Nanobody mutations against an anti-sigma factor antagonist

This site asks a binder to cover greasy helical surface while also satisfying the arginines and polar groups mixed into it. The target is an anti-sigma factor antagonist from Actinomycetota, and the binder is a nanobody, numbered sequentially along its chain. All structures and binding effects here come from computation, and none has been measured.

Target sequence: MTGPTNDDSVTVDLDGDVIVVHGDIDMAGGPVLEAAMLQQEEQDPDGDRPLVIDLGDVSFIDSSGLRSLLGAGRRARARGSEVVLRRVGSEVARLLDITGTTSQFVIESHRG

Starting nanobody: EVQLVESGGGLVQAGGSLRLSCVASGITIADDIMAWYRQPPGNERDWVATIIDDDTYYADSVKGRFTVSRDNAKNTLYLQMNSLEPEDTATYYCWDVDNDIWGQGTLVTVSS

Predicted starting complex, target first:
Amino acid sequence: MTGPTNDDSVTVDLDGDVIVVHGDIDMAGGPVLEAAMLQQEEQDPDGDRPLVIDLGDVSFIDSSGLRSLLGAGRRARARGSEVVLRRVGSEVARLLDITGTTSQFVIESHRG
Amino acid sequence: EVQLVESGGGLVQAGGSLRLSCVASGITIADDIMAWYRQPPGNERDWVATIIDDDTYYADSVKGRFTVSRDNAKNTLYLQMNSLEPEDTATYYCWDVDNDIWGQGTLVTVSS
């Protein structure tokens, strides 16, 4: 369902190894994403592949959400790996830009 | 009223050091994303450093020379600037990203 939503719920799906996020990455949604990221990291403790997160359906992110993503970035580098952000929308891009944290991630642009 | 007030700017010779302070009143900055920006004469504001919780991020031009920190007991953000270069000459601003509040700035002049 792609229609409007009246709640702040976030959902996370797996498409293979890719974490697909739907909704807001804020104080409520950040923990949901955090749990998903930790689970994927646990399955690749040696960092053999990047942690890939698809943000194409993310409507909003705040400082709480950014902390979760940056934590994942820090953990990935400690394993010799990286976090790849796919389909980064304007809200996420703006927050990364104004905080100077864009370089902590690999930013992909995927067009059909 | 909510205010951020920077201090510690001044004239310093190249190679010297300064510590800037940004004292917050009317808000508590402990849990906020805080940043330093600078505006060189005749130019736009450029990002310098960001602190999120215990994590710090720096522009390439200042990395290794500048350190951002905060003292939550004093509700104060700091920027320690070492090995100053003439290109660091600017008005330095602190910014509470979460609340979108800027200080009035403190001028740093680095003579060659």

At the start, the nanobody's framework residues Y37 and W47, with T50 in CDR2, hydrogen bond to the backbone of target I98 and T99. Its D53 and D55 pair with target R67 and R74, while I33 in CDR1 and W95 in CDR3 supply nonpolar packing. Each variant is compared with the working design, the best so far, which stays in place unless a variant is carried forward.

I33L + D55E is predicted to stabilize the complex. In CDR1, leucine covers target S63 and T99 just as isoleucine did. In CDR2, the longer glutamate keeps the salt bridge to target R74 and also lies against its side chain. That added packing may explain the gain, though neither mutation is tested alone. This becomes the working design.

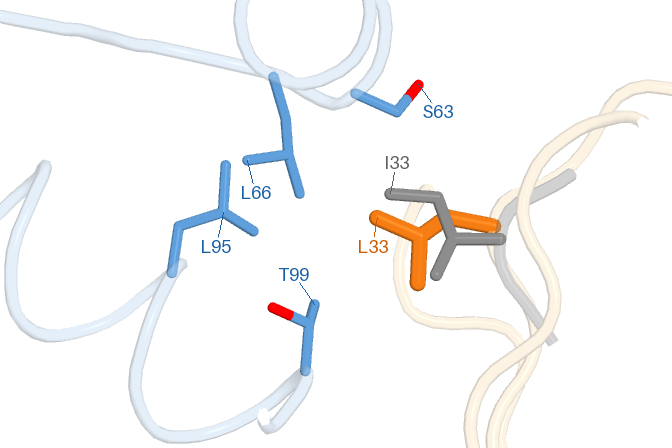
I33L near target S63, L66, L95 and T99, with the old side chain gray, the new one orange and target residues blue. Each close-up shows one of several predicted models, with close polar atoms joined by dashes; the discussion ignores those that don't recur across predictions.

For L33Q + Y57F + V97R, the predicted effect is strongly negative. No reliable binding pose emerges. The mutations put an amide where leucine met target S63 and T99, remove a CDR2 hydroxyl, and bring a CDR3 charge near target L95 and I98. Burying polar groups is a plausible cost.

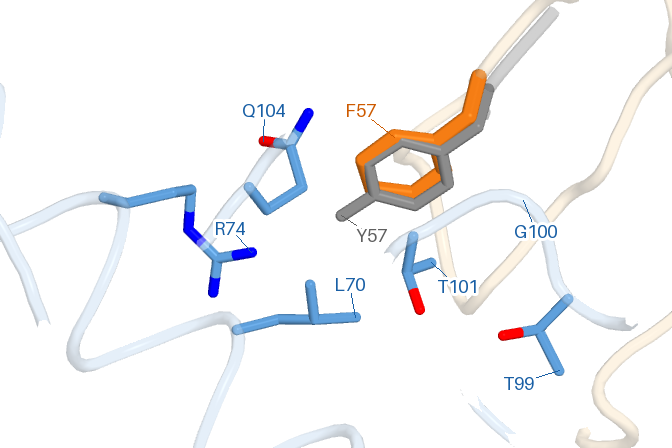
Y57F with target L70, T101 and Q104.

L33Q + D53Q + Y57I is predicted to destabilize the complex severely. The nanobody again has no settled placement. It gives up the acid that paired with target R67 and the ring that rested on target L70, T101 and Q104, so the recurring glutamine at 33 is only one suspect.

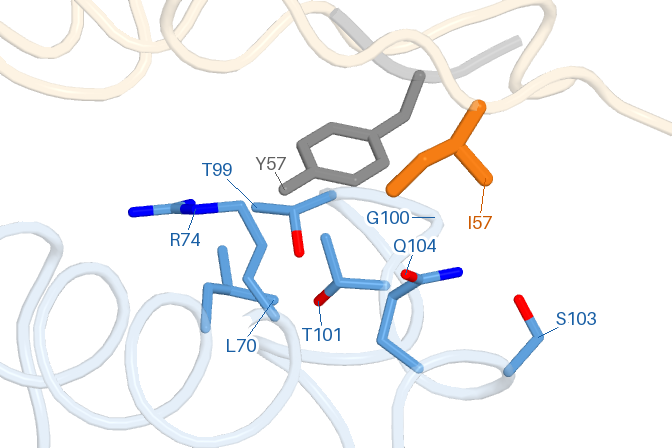
Y57I with target L70, T101 and Q104.

L33I + E55R + D98V has a large negative predicted effect. R55 sets a positive charge beside target R74, probably turning attraction into repulsion. In CDR3, valine cannot make the hydrogen bond that D98 formed with target S63. I33 touches target S63 but not T99, and the nanobody's I52 and D53 no longer pack against target R67.

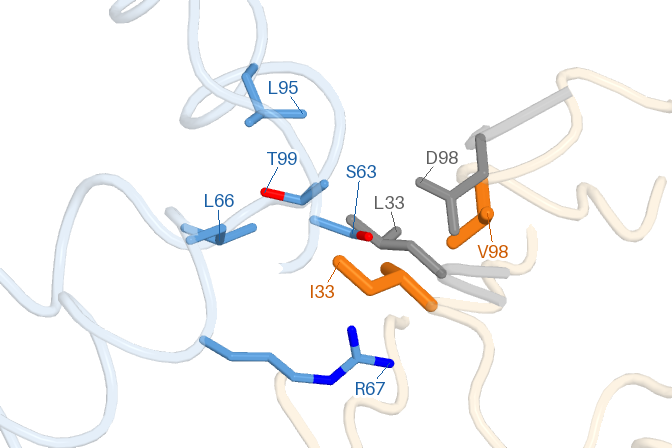
L33I and D98V near target S63, R67 and T99.

With L33F + T50A + Y57H, the complex is predicted to be much less stable. Phenylalanine reaches target L66 and L70, but alanine loses the hydrogen bond from T50 to the target T99 backbone, and histidine retains only target Q104 among the tyrosine's partners. New contacts, including a salt bridge from nanobody D98 to target R67, apparently fail to compensate.

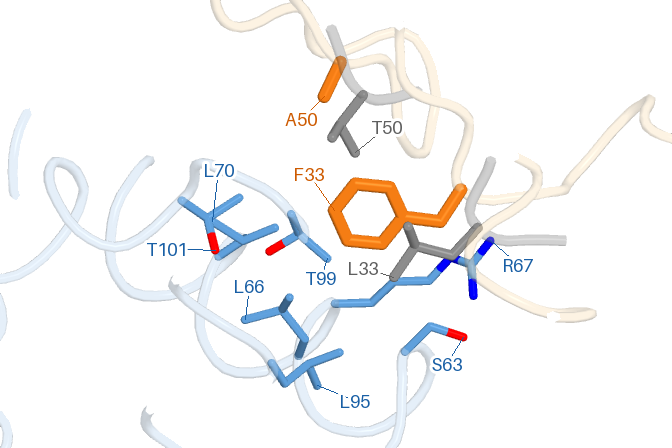
L33F and T50A near target L66, L70 and T99.

The predicted effect of L33I + E55D + Y57F is negative. Phenylalanine keeps the tyrosine's packing partners, and isoleucine adds target L66. Aspartate still pairs with target R74 but no longer packs along it, consistent with a preference for the longer acid. Because a pose survives here, Y57F alone seems unlikely to explain the earlier loss of one.

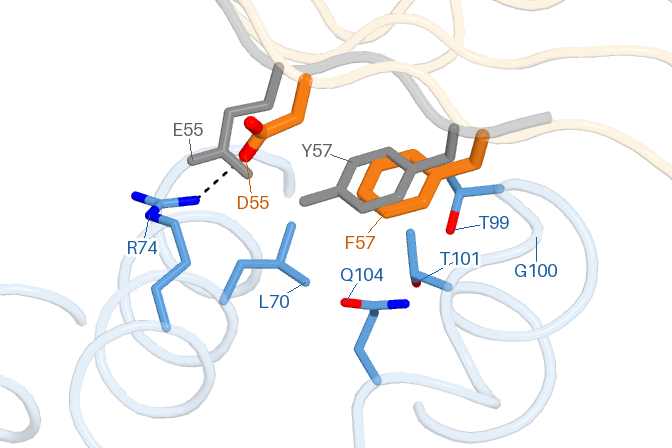
Y57F and E55D near target L70, R74 and Q104.

L33I + I52V + V97T is predicted to destabilize the complex. The smaller valine in CDR2 trades target L66 and R67 for L70, and I33 exchanges target T99 for L66. Threonine at 97 only grazes the target, as valine did. Reduced bulk at 52 may leave the helix less well covered.

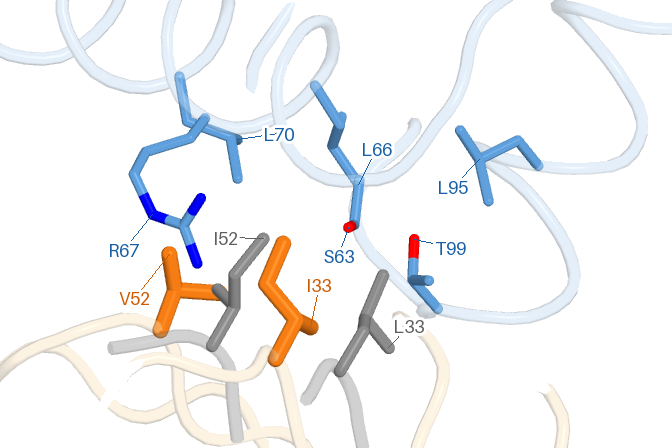
L33I and I52V near target L66, R67 and L70.

L33K + Y57M gives a sharply negative predicted effect. No dependable pose is found. Lysine brings a charge to a snug position near an arginine-bearing target helix, while methionine replaces a rigid ring with a flexible chain. Every polar replacement at 33 has coincided with a lost pose, though always alongside a change at 57.

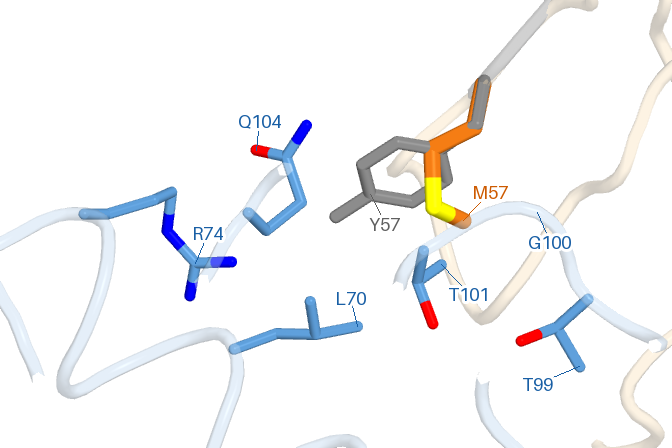
Y57M near target L70, T101 and Q104, with the variant laid onto the earlier design's pose.

D53E + E55P + Y57S is predicted to destabilize the complex greatly. These CDR2 mutations remove the salt bridges to target R67 and R74. Glutamate at 53 keeps the charge yet finds no lasting partner, and serine merely brushes the surface around target G100. Proline may also reshape the loop.

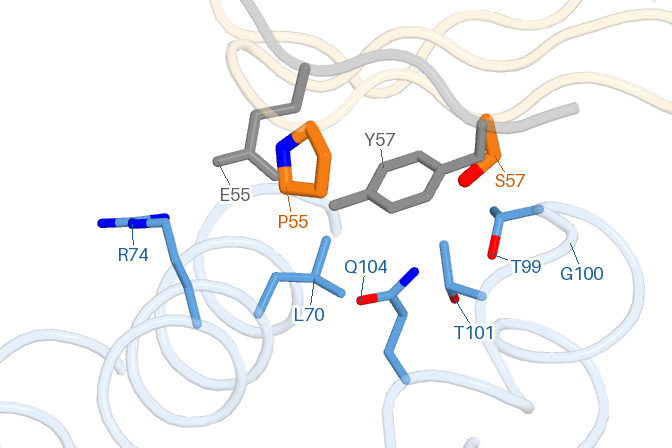
Y57S and E55P near target R74, G100 and Q104.

For T50M + D53N, the predicted effect is large and negative. The nanobody's placement becomes uncertain. Methionine is longer than threonine and has no hydroxyl for the target T99 backbone, while asparagine removes the charge facing target R67. Either could be responsible.

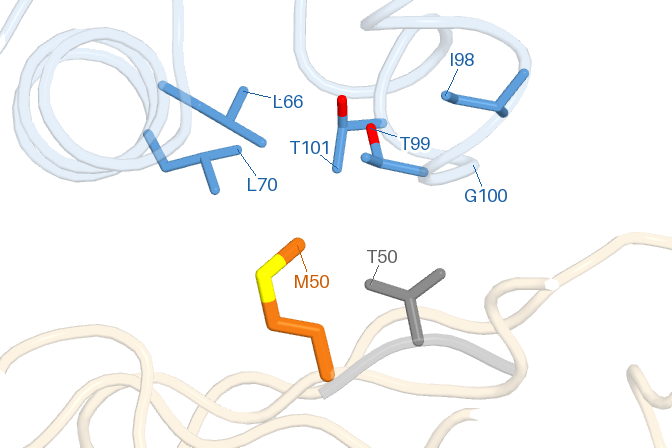
T50M beside target I98, T99 and G100.

L33I + I52W has a positive predicted effect. Where isoleucine at 52 touched target L66 and R67, tryptophan spreads across target R67, L70, G71 and R74, and I33 takes over L66. The pose shifts: nanobody D53 leaves target R67 to join D54 at target R74, and E55 pairs with target R77. The broad ring and rearranged salt bridges are likely contributors, since earlier variants with L33I brought no gain. Both mutations enter the working design.

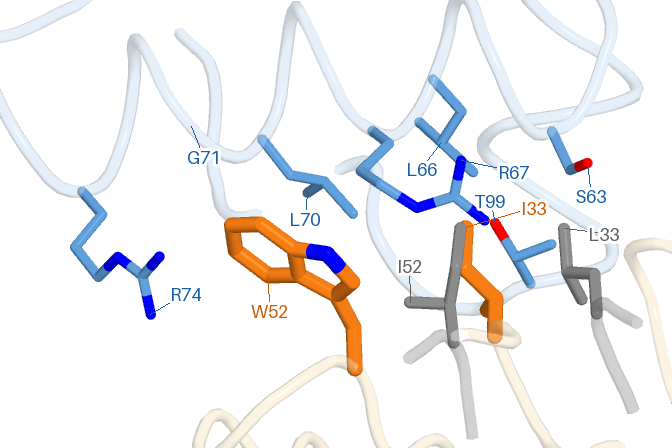
I52W and L33I near target L66, R67, L70, G71 and R74.

E55Y + W95L is predicted to destabilize the complex. Tyrosine packs on target R74 and hydrogen bonds to it, but the salt bridge to target R77 is gone. Nanobody W52 and D53 also lose their hold on target R74. Leucine at 95 still meets target I98, although with less surface to offer than tryptophan.

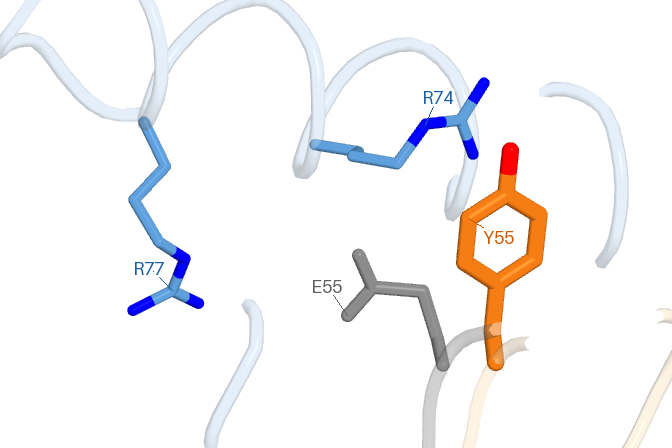
E55Y with target R74 and R77.

T28N + Y57V + V97L is predicted to stabilize the complex. Leucine at 97 reaches target S63 and L95, where valine touched target T99. V57 only skims the surface that tyrosine covered, and nanobody W52 moves from target R67, G71 and R74 toward Q104, perhaps using the vacated room. E55 regains its salt bridge to target R74. Position 28 in CDR1 has no stable contact before or after, so its role is unclear. The working design takes all three.

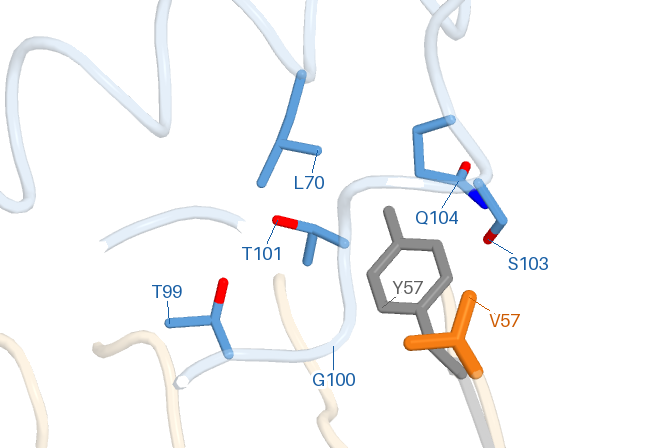
Y57V near target G100, T101, S103 and Q104.

The predicted effect of D54S + V57Y is negative. Serine reduces a salt bridge with target R74 to a hydrogen bond. The restored tyrosine covers target T101 and Q104, and nanobody W52 returns to target R67, G71 and R74. This suggests that the two rings compete for space, though the lost charge could equally explain the outcome.

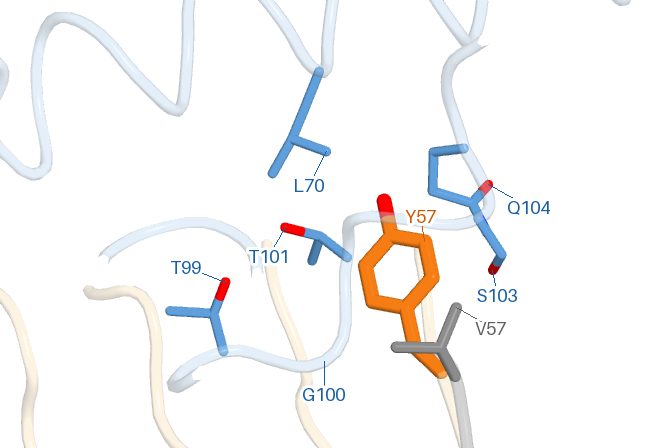
V57Y near target T101 and Q104.

D32E + W52L is predicted to destabilize the complex substantially. Leucine touches target R67 instead of the L70, T101 and Q104 patch under the tryptophan. Nanobody D53 regains target R67, but the salt bridges from D54 to target R74 and from D98 to target R67 disappear. Either acid at 32 in CDR1 only grazes the target, making the missing ring the likelier cause.

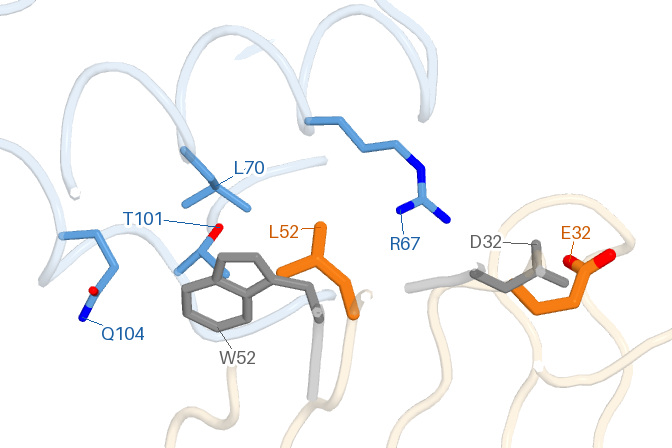
W52L and D32E near target R67, L70, T101 and Q104.

D32E + D53G + L97Y has a strongly negative predicted effect. Tyrosine adds packing and a hydrogen bond to the target I61 backbone, yet nanobody W47 loses its bond to the target T99 backbone and D98 its salt bridge to target R67. The ring may push its neighbors out of register. Positions 32 and 53 had little contact to lose, though glycine could loosen CDR2.

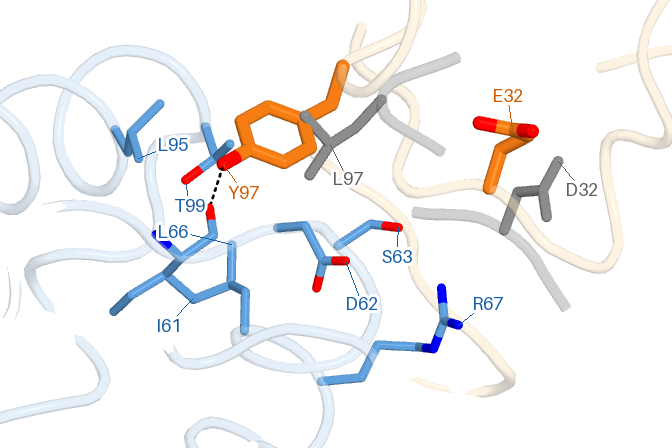
L97Y and D32E near target I61, S63, R67 and L95.

With W52I + L97V, the complex is predicted to be far less stable. Isoleucine retains only target L70, and valine falls back from target S63 and L95 to T99. Nanobody D53 pairs with target R67 again, while D54 and E55 lose their salt bridges to target R74. As with W52L, a smaller side chain at 52 seems to leave the acids less well placed.

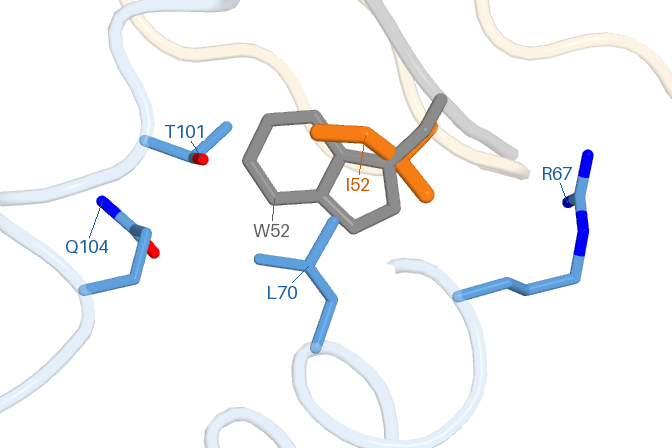
W52I near target L70, T101 and Q104.

D53Q + D98L is predicted to destabilize the complex. Position 53 remains marginal. Leucine at 98 still packs against target S63 but can neither hydrogen bond to it nor pair with target R67, and nanobody D31 loses its backbone bond to that arginine. The missing carboxylate at 98 is the probable cause.

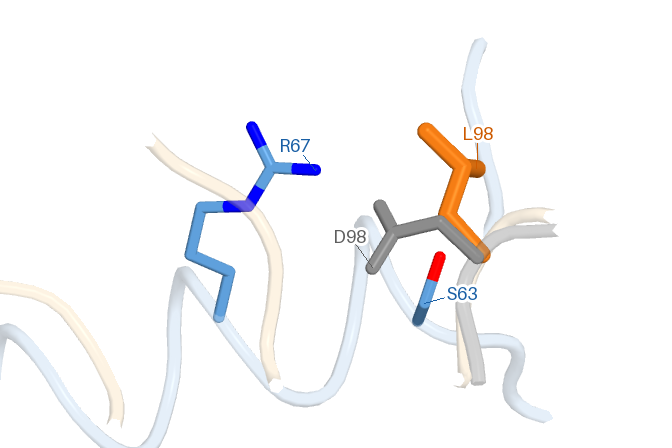
D98L with target S63 and R67.

For T50Q + W52Y, the predicted effect is markedly negative. Glutamine bonds to target Q104 instead of the T99 backbone, and tyrosine lies on target R67, L70, G71 and R74, away from T101 and Q104. Nanobody W95 loses target I98, and E55 its salt bridge to target R74. Y37 gains a bond to the target T99 backbone, but the rearrangement appears to cost more than it recovers.

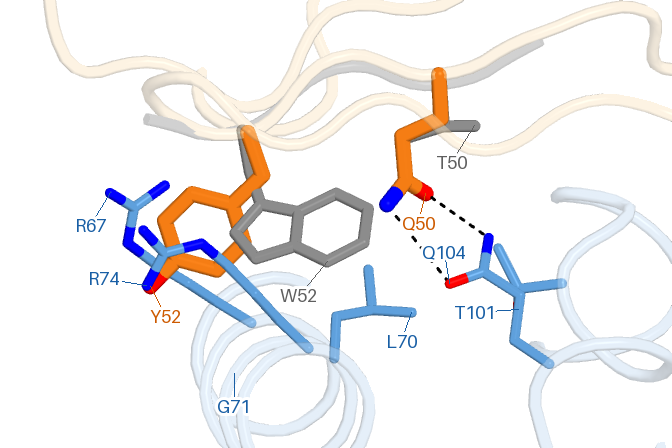
W52Y and T50Q near target R67, L70, R74 and Q104, with the old binder laid onto the new pose.

The best design carries T28N + I52W + D55E + Y57V + V97L, with position 33 back at isoleucine. It has a confidently modelled interface and is predicted to form a much more stable complex than the starting nanobody.

Final nanobody: EVQLVESGGGLVQAGGSLRLSCVASGINIADDIMAWYRQPPGNERDWVATIWDDETVYADSVKGRFTVSRDNAKNTLYLQMNSLEPEDTATYYCWDLDNDIWGQGTLVTVSS

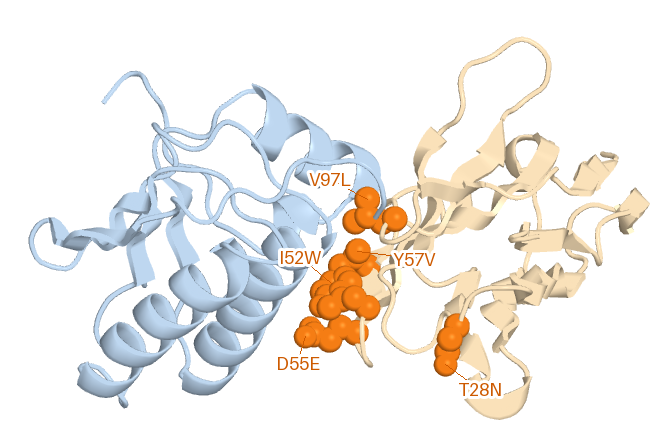
The whole final complex, with the target pale blue, the nanobody pale orange and side chains that differ from the start as orange spheres.

For this target, the predictions favor nonpolar packing bordered by well-placed acids. On the nanobody, that means tryptophan at 52 over target L70, T101 and Q104, probably helped by a small neighbor at 57, with isoleucine or leucine at 33 and leucine at 97. Y37, W47 and T50 hold the target backbone at I98 and T99, and W95 packs on the same residues. D54 and E55 meet target R74, E55 also reaches target R77, and D98 engages target S63 and R67.

The predictions disfavor polar residues at 33, replacements for T50, smaller side chains at 52, tyrosine at 97, and loss of the acids at 54, 55 or 98, including a positive charge facing target R74. Because the mutations come in groups, these preferences remain inferences from their combined effects.